Mutating a nanobody against a Sphingobacterium DUF600 protein

The starting design is a 122-residue nanobody set against a strand and an adjoining helical stretch of its target, a DUF600 domain-containing protein from Sphingobacterium. The target sequence may be a single domain of that protein. All structures and binding effects described here are computed, not measured.

Target: MKTIDEIYHAIADNIKTVIGEEWGSAELKIETIGTMVSFTGEYADLTMDKKQINVDEFDFQLTFDILELHRITTANESNKWNKATVHLTSAGKFSMEFSWDQRYYDEIDRLSKQ

Starting nanobody: QVQLQESGGGLVQAGDSLRLSCTTSGSLFSFSYVGWFRQAPGEEREFGASINRRGRTFYADSVKGRFTISRDNAKNTVYLQMNSLKAEDTAVYYCAAKRPGSSFGLRGFDYWGQGTQVTVSS

Predicted structure:
Amino acid sequence: MKTIDEIYHAIADNIKTVIGEEWGSAELKIETIGTMVSFTGEYADLTMDKKQINVDEFDFQLTFDILELHRITTANESNKWNKATVHLTSAGKFSMEFSWDQRYYDEIDRLSKQ
Amino acid sequence: QVQLQESGGGLVQAGDSLRLSCTTSGSLFSFSYVGWFRQAPGEEREFGASINRRGRTFYADSVKGRFTISRDNAKNTVYLQMNSLKAEDTAVYYCAAKRPGSSFGLRGFDYWGQGTQVTVSS
């Protein structure tokens, strides 16, 4: 069972490993859907060109690390979220923002009852 | 329709080794991940190991160091070599394959085999 800090390290390590070239900044968007996780991300290379992060190269364990992060951070229902954004620079500056998208929740809930 | 067929399950004693095979009806290159999950009676299905299109391998902590996943592209087959088996490894083992895409987790895998029973007696 990983701590929050260990999960943050896993996110950063996966982004760095997958990019595989020199880069400046990266953004990873994360969505949680029950027991499923969606990743999408972009990075800027040294010429400021935006490129997609190939999320199919992530360590598959990262998926379950994100679900554990969600469980830990929402255990008391005081900090619900279904979306997160990670910002990482090649210098090692890391931040993660959590948010709740009610329209996204409502759409998933509606589809699950069909 | 893509089909996955597991083989190699059986009854073994603790400490034994066993190799599972998963043969796909199509090219392994059409999948971003192929992996093995397992489910003990009354428990949720859990991730065991996976291998991506480029051959990079990933393992759950519970099996790391004891299990090895590999692929044979010419035979469209993925193997799970299970060493130092324990009673806790008793489960139905499922092969699963994922097409490229952003969704991950159990429902993110598009294709599943029917499973093969592995039973480890003490």

Numbering is sequential along each chain. The nanobody's CDR3 pairs with the target strand, Ser102 and Phe104 making backbone hydrogen bonds to target Phe39 and Val37. Nanobody Tyr33, Phe47, Phe104 and Phe109 gather around target Phe60, while nanobody Lys98 forms a salt bridge with target Asp56, and CDR2 lies along target Glu57, Phe58 and Asp59. Every mutant is built on the running best, initially this design, and compared with it. Below, residues belong to the nanobody unless marked as the target's.

Mutant 1. Changing Arg56 to Met, in CDR2, should leave binding about as tight as in the running best. The arginine only grazes target Thr17 and Glu57, and methionine finds no lasting contact. Asn52 loses its hydrogen bond to target Glu57, apparently at little cost. The starting design remains the running best.

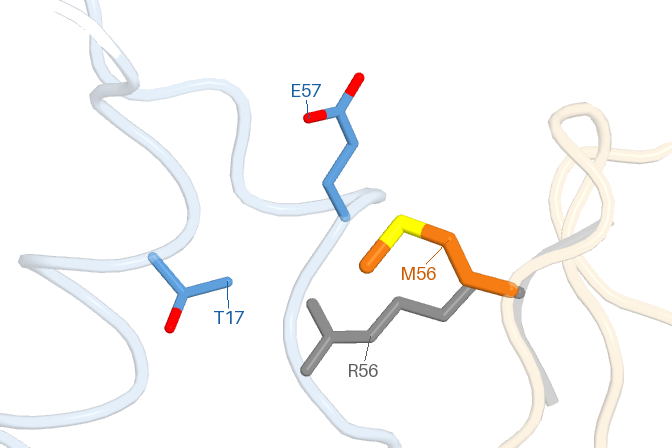
Arg56 to Met near target Thr17 and Glu57, with the old side chain gray, the new one orange and target residues blue. Dashes in these pictures mark polar contacts in a single prediction; the text goes by what most predictions agree on, which may be fewer bonds.

Mutant 2. Leu106 to Asn, in CDR3, appears detrimental to predicted binding. Leucine merely brushes target Thr35, yet with the polar amide the complex cannot be modelled reliably. So slight a contact does not explain the loss, and leucine stays.

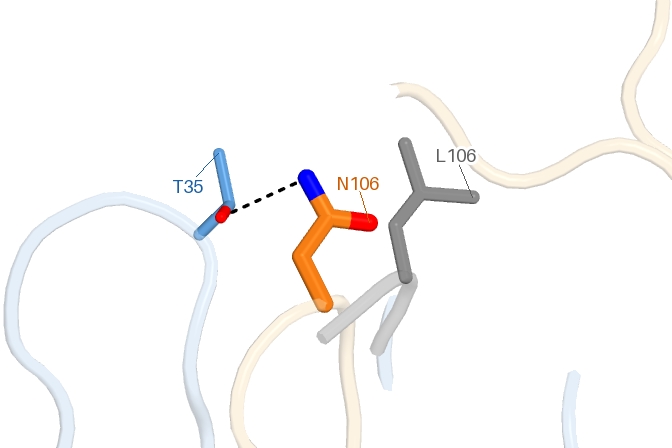
Leu106 to Asn beside target Thr35.

Mutant 3. With Tyr33 changed to Pro in CDR1, the mutant is probably a weaker binder than the running best. Tyrosine hydrogen-bonds to the backbone of target Asp56 and Phe58 and rests against target Asp56 and Phe60. The mutant has no dependable placement, plausibly because proline lacks both the reach and the hydrogen-bond donor. Tyrosine is retained.

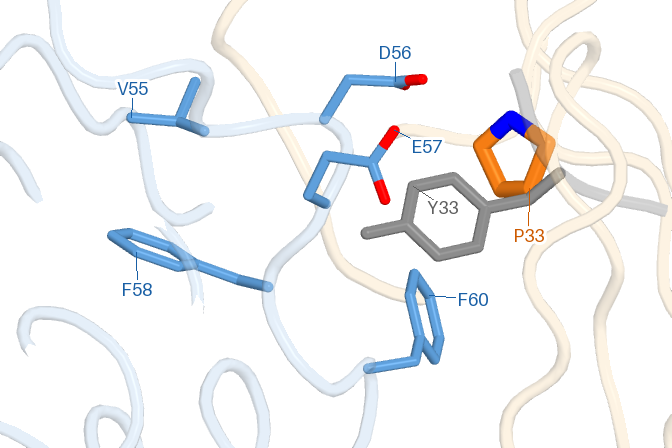
Tyr33 to Pro, with target Val55, Asp56, Glu57, Phe58 and Phe60.

Mutant 4. Changing Phe104 to Ile, in CDR3, should loosen binding. Besides pairing with the backbone of target Val37, phenylalanine nestles among target Phe39, Val55, Phe60 and Thr63. With isoleucine the binding position becomes uncertain. Both residues are hydrophobic, so the site seems to select for the shape of the flat ring, which is kept.

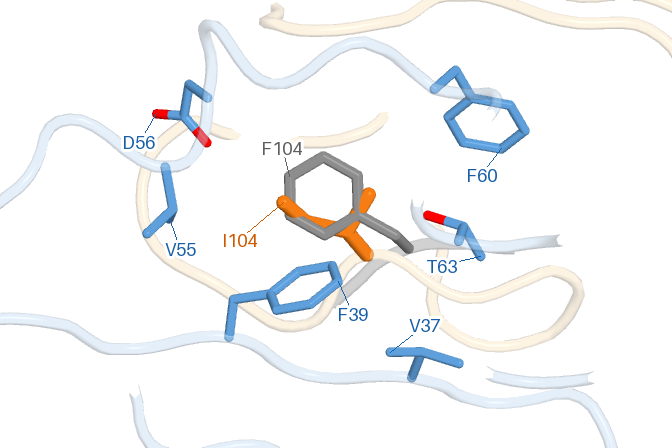
Phe104 to Ile among target Val37, Phe39, Val55, Asp56, Phe60 and Thr63.

Mutant 5. Gly105 to Ala, in CDR3, is predicted to be severely detrimental to binding. Glycine makes only glancing contact with target Thr35, Phe60 and Thr63, but adding a methyl group leaves no reliable model of the complex. The loop may need close clearance here, or a backbone conformation that glycine adopts most easily. Glycine stays.

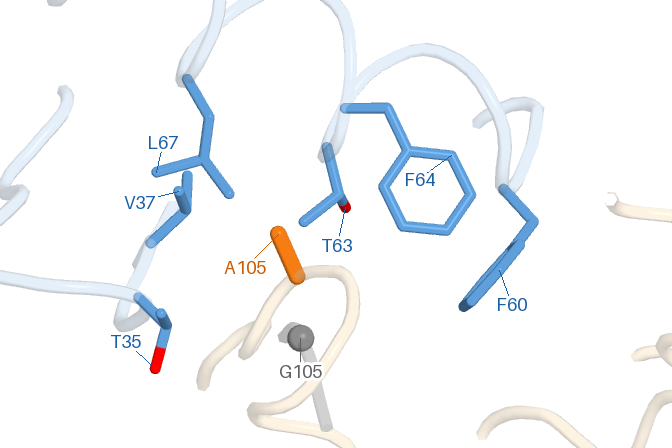
Gly105 to Ala, with target Thr35, Val37, Phe60, Thr63, Phe64 and Leu67.

Mutant 6. Combining Gly105 to Ala with Phe109 to Tyr, both in CDR3, probably gives a much weaker binder. Phe109 ordinarily lies against target Phe60, but this mutant cannot be placed with any certainty. The alanine does comparable damage alone, so little can be learned about the tyrosine's added hydroxyl. Neither mutation is kept.

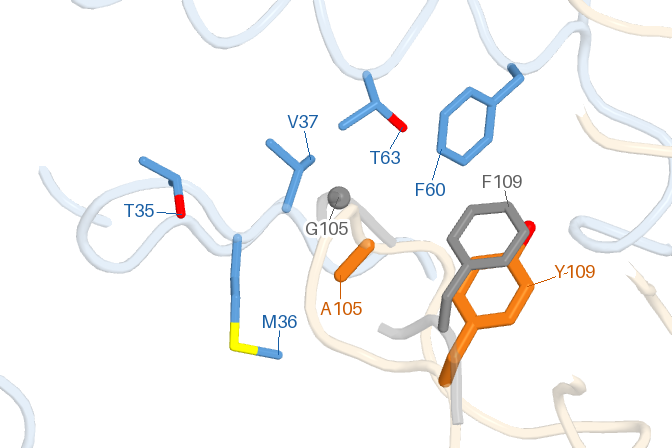
Gly105 to Ala and Phe109 to Tyr, with target Thr35, Met36, Val37, Phe60 and Thr63.

Mutant 7. A mutant with Ser50 to Met and Arg54 to His, both in CDR2, should bind about as well as the running best. Methionine turns a faint contact with target Phe60 into a firmer one, and framework Phe37 joins it there. Histidine lies against target Glu57 as arginine did. The added burial brings no evident net gain, and the running best is unchanged.

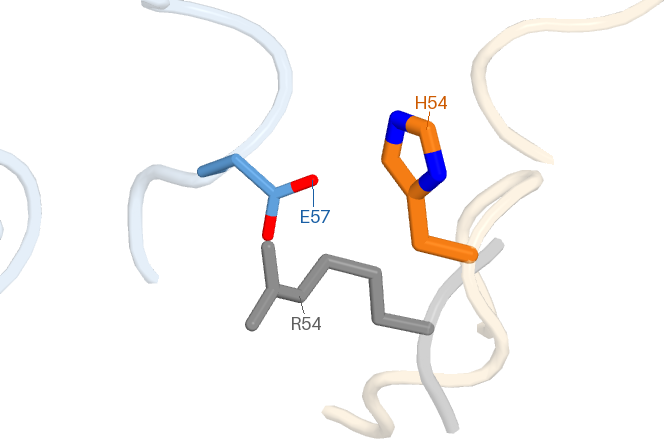
Arg54 to His beside target Glu57.

Mutant 8. Ser103 to Ile, in CDR3, appears beneficial to predicted binding. Serine only skims target Met36, Val37 and Ser38, whereas isoleucine settles against target Met36. Its branched hydrocarbon suits both a methionine neighbor and a strand-like backbone, which probably outweighs the loss of the hydrogen bond from Ser102 to target Ser38. This mutant becomes the running best.

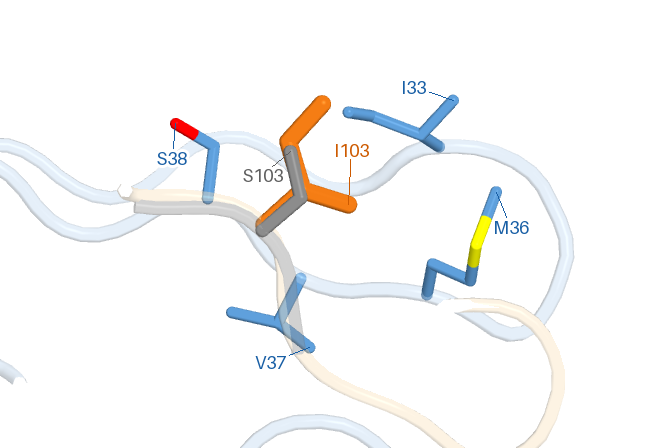
Ser103 to Ile, with target Ile33, Met36, Val37 and Ser38.

Mutant 9. With Phe58 changed to Lys in CDR2, the nanobody is probably a far weaker binder. Its ring had rested against the target's own Phe58 and Asp59, and the lysine mutant finds no trustworthy placement. A flexible, charged chain seems a poor substitute for a broad aromatic face, even near an aspartate. The mutation is dropped.

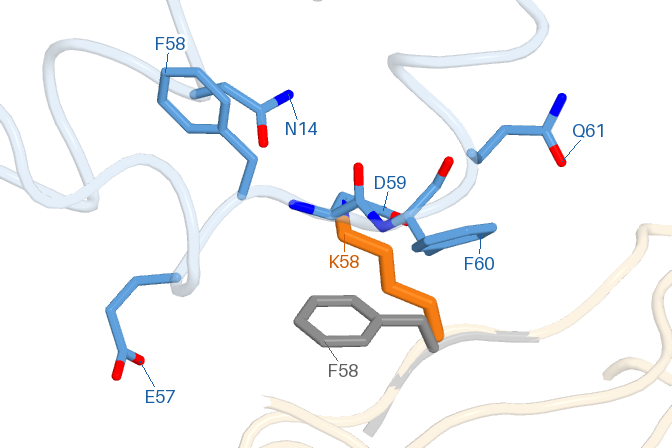
Phe58 to Lys, laid onto the earlier design's pose, with target Asn14, Glu57, Phe58, Asp59, Phe60 and Gln61.

Mutant 10. Phe104 to Tyr together with Gly105 to Asn should weaken binding. Tyrosine preserves the backbone pairing and gains hydrogen bonds to target Asp56 and the backbone of target Val55, but no longer lies against target Phe60. Asparagine hydrogen-bonds to target Thr35. CDR2 gains some contacts, while Tyr33 loses target Asp56 and Asn52 loses target Glu57. The new polar bonds may not repay the lost packing, though neither mutation can be blamed individually. Both are discarded.

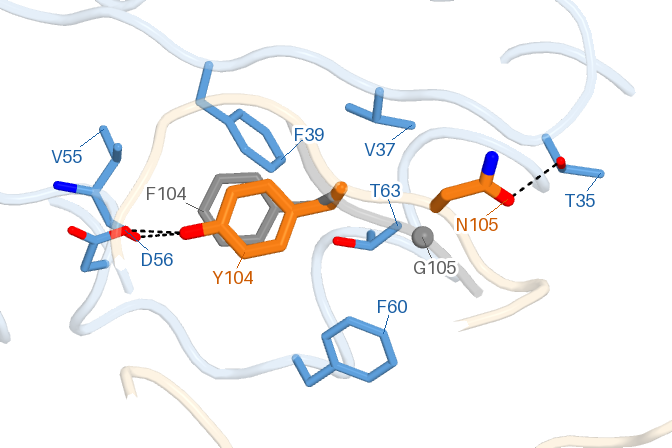
Phe104 to Tyr and Gly105 to Asn, with target Thr35, Val37, Phe39, Val55, Asp56, Phe60 and Thr63.

Mutant 11. Ser32 to Arg in CDR1, with Ser102 to Asn in CDR3, appears detrimental to predicted binding. Arginine adds a salt bridge to target Asp56, and asparagine reaches target Thr40 with the backbone pairing intact. Arg56 and Leu106 also gain contacts, but Tyr33 no longer rests on target Asp56, and Asn52 and Arg56 lose hydrogen bonds to target Glu57. Since Lys98 already pairs with target Asp56, another positive charge may offer little. Neither mutation is kept.

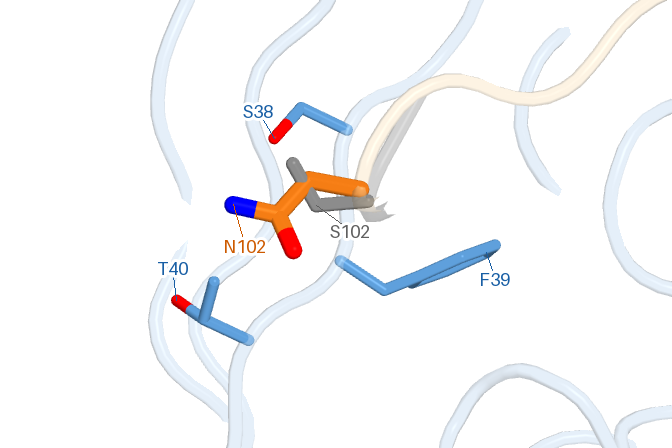
Ser102 to Asn beside target Ser38, Phe39 and Thr40.

Mutant 12. The mutant carrying Arg54 to Ala and Arg56 to Gly is probably weaker than the running best, where Arg54 forms a salt bridge with target Glu57 and Arg56 hydrogen-bonds to its backbone. Neither small replacement holds on to the target, and Asn52 and Phe58 lose contacts too. Each arginine was replaceable by a larger residue in the starting design, so stripping both may leave this edge too bare. The arginines stay.

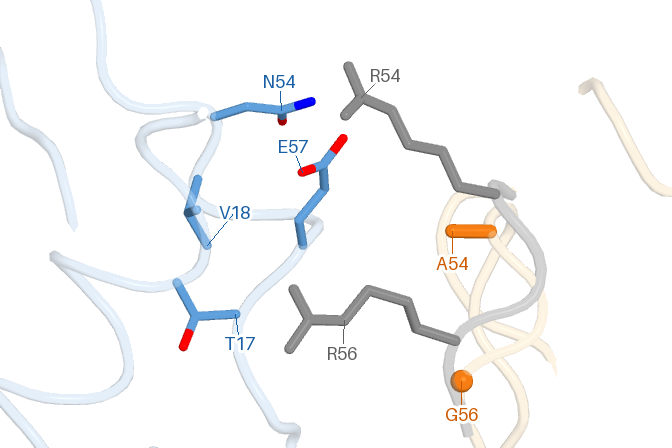
Arg54 to Ala and Arg56 to Gly, with target Thr17, Val18, Asn54 and Glu57.

Mutant 13. Gly105 to Lys with Phe109 to His should bind much less tightly. Both positions border target Phe60, and no reliable complex emerges. A charge and a more polar ring are plausibly ill suited to that hydrophobic surface, although their effects cannot be separated. The running best stands.

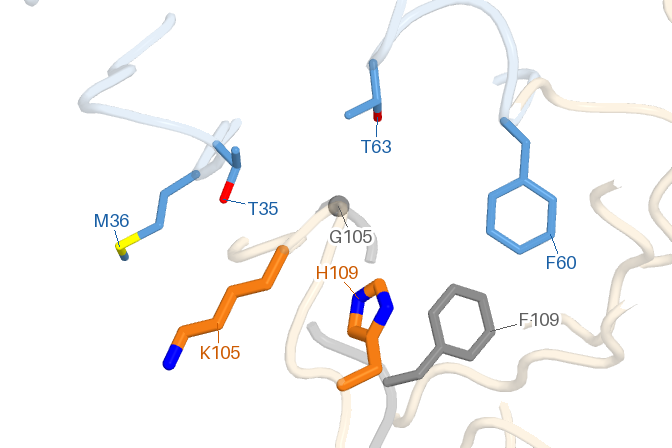
Gly105 to Lys and Phe109 to His, with target Thr35, Met36, Phe60 and Thr63.

Mutant 14. Phe58 to Ile in CDR2, with Lys98 to Ser in CDR3, is predicted to be highly detrimental to binding. The pair removes both the ring beside target Phe58 and Asp59 and the salt bridge to target Asp56, and the mutant's placement is uncertain. Either loss could be responsible, and both original residues are retained.

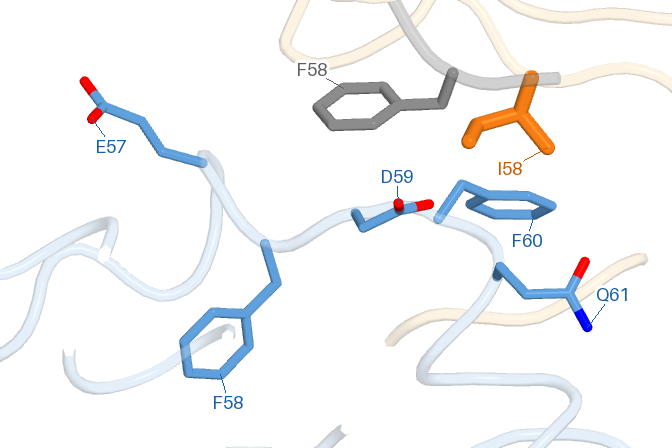
Phe58 to Ile, with target Glu57, Phe58, Asp59, Phe60 and Gln61.

Mutant 15. With Gly105 changed to Trp, the nanobody is probably the weaker binder. The indole lies against target Met36, but Arg107 loses that same partner, and Asn52 and Phe58 lose contacts in CDR2, suggesting a shifted fit. Tryptophan costs less than alanine did earlier, so size alone cannot explain this position; glycine's backbone freedom may matter more. Glycine stays.

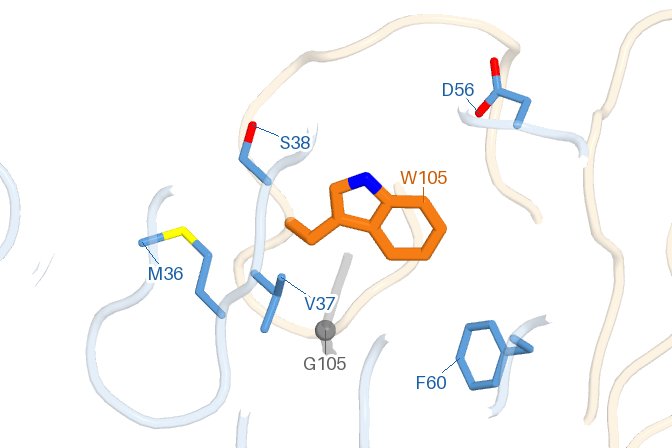
Gly105 to Trp, the old binder laid onto the new pose, with target Met36, Val37, Ser38, Asp56 and Phe60.

Mutant 16. Changing Tyr33 to Lys should reduce affinity. Lysine keeps the hydrogen bonds to the backbone of target Asp56 and Phe58 but gives up the ring's packing against target Asp56 and Phe60. Phe104 gains contact with target Asp56, while Arg56 loses its bond to the backbone of target Glu57. Taken with the proline mutant, this suggests that the ring itself matters. Tyrosine is kept.

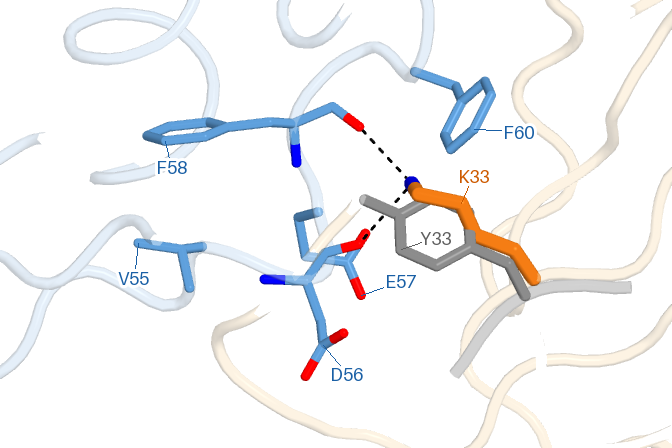
Tyr33 to Lys, with target Val55, Asp56, Glu57, Phe58 and Phe60.

Mutant 17. Phe58 to Tyr in CDR2, with Ser102 to Phe in CDR3, appears strongly beneficial to predicted binding. Tyr58 lies along target Phe60, Gln61 and Phe64 instead of target Phe58 and Asp59. Phe102 keeps the backbone pairing and covers target Thr40 and Val55. Asn52 gains bonds to the target backbone and Arg53 a salt bridge to target Asp56, while Tyr33 loses target Asp56 and Phe47 loses target Phe64. Broader aromatic burial is a likely cause, though the credit cannot be divided. This mutant becomes the running best.

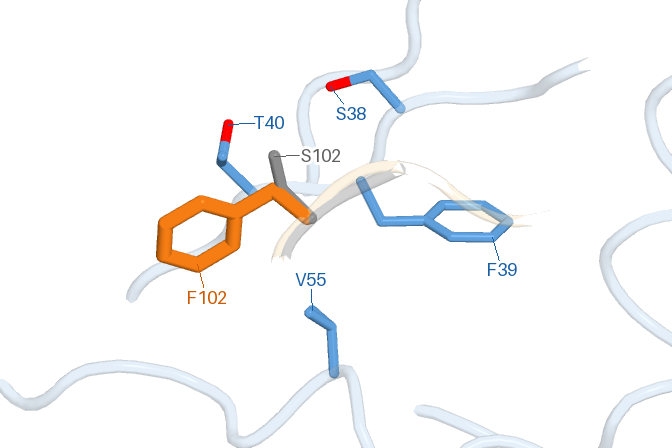
Ser102 to Phe, with target Ser38, Phe39, Thr40 and Val55.

Mutant 18. Combining Ser32 to Lys with Tyr58 to Val probably gives a far weaker binder than the running best. Lysine replaces a hydrogen bond to target Asp56 with a salt bridge. Valine touches the same target residues as tyrosine, presumably over less area. Tyr33 and Asn52 lose bonds to the target backbone, and Ile103 loses target Ile33. Either mutation may be at fault, since the result echoes both the earlier charge at position 32 and the earlier ring removals at 58. Neither is kept.

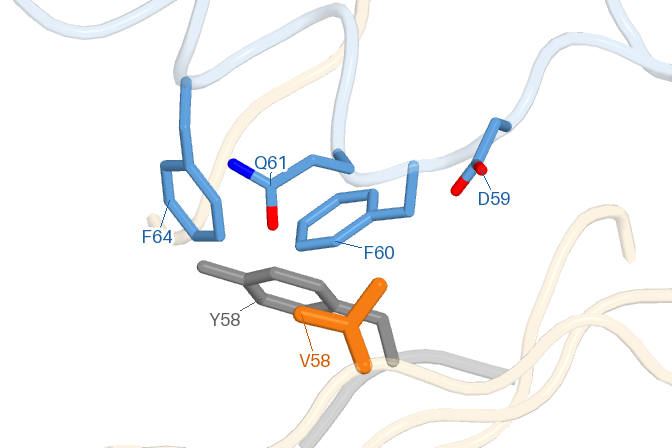
Tyr58 to Val beside target Asp59, Phe60, Gln61 and Phe64.

Mutant 19. Changing Gly108 to Ala, in CDR3, should tighten binding. Both residues only graze target Met36, so direct contact does not explain the gain; alanine may steady the loop. In CDR2, Arg53 moves its salt bridge from target Asp56 to Glu57, and Arg54 gains bonds to target Asp59 and the backbone of target Glu57. The mutation is carried forward.

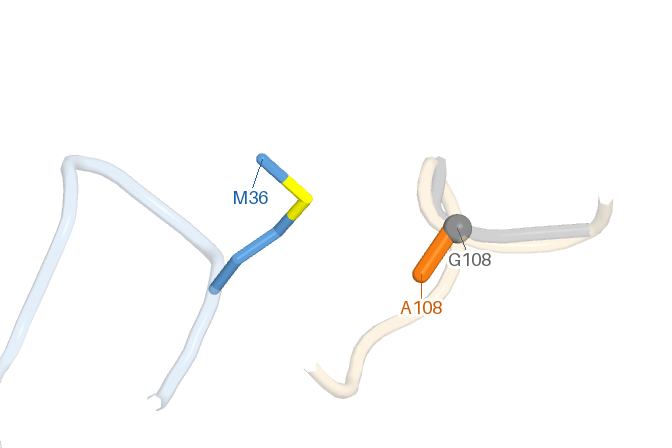
Gly108 to Ala beside target Met36.

The best design overall carries Phe58 to Tyr, Ser102 to Phe, Ser103 to Ile and Gly108 to Ala. It is predicted to bind far better than the starting design, with a confidently modelled interface.

Final nanobody: QVQLQESGGGLVQAGDSLRLSCTTSGSLFSFSYVGWFRQAPGEEREFGASINRRGRTYYADSVKGRFTISRDNAKNTVYLQMNSLKAEDTAVYYCAAKRPGFIFGLRAFDYWGQGTQVTVSS

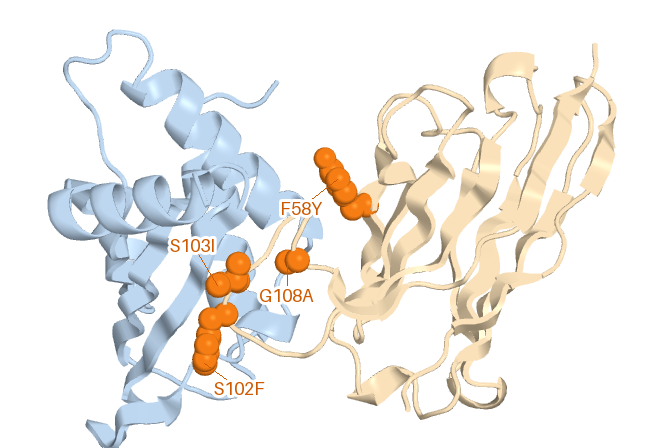
The final complex, with the target pale blue, the nanobody pale orange and side chains that differ from the start as orange spheres.

The predictions favor a binder that pairs its backbone with target Val37 and Phe39 and flanks that pairing with hydrophobic side chains: Ile103 against target Ile33 and Met36, Phe102 over target Thr40 and Val55, and Phe104 among target Phe39, Val55 and Thr63. Target Phe60 is the other center, surrounded by Tyr33, Phe47, Tyr58, Leu106 and Phe109. Along the acidic edge, the favored design sets Lys98 against target Asp56 and CDR2 arginines against target Glu57 and Asp59. Within CDR3, position 105 favors glycine and position 108 alanine.

The predictions argue against removing the rings at 33, 58 or 104, replacing Gly105, putting a polar residue such as asparagine at 106, or truncating both Arg54 and Arg56. Added positive charge at 32, tested only alongside other mutations, shows no benefit. On this target, well-fitted hydrophobic and aromatic surface is generally a better guide to predicted affinity than extra polar bonds.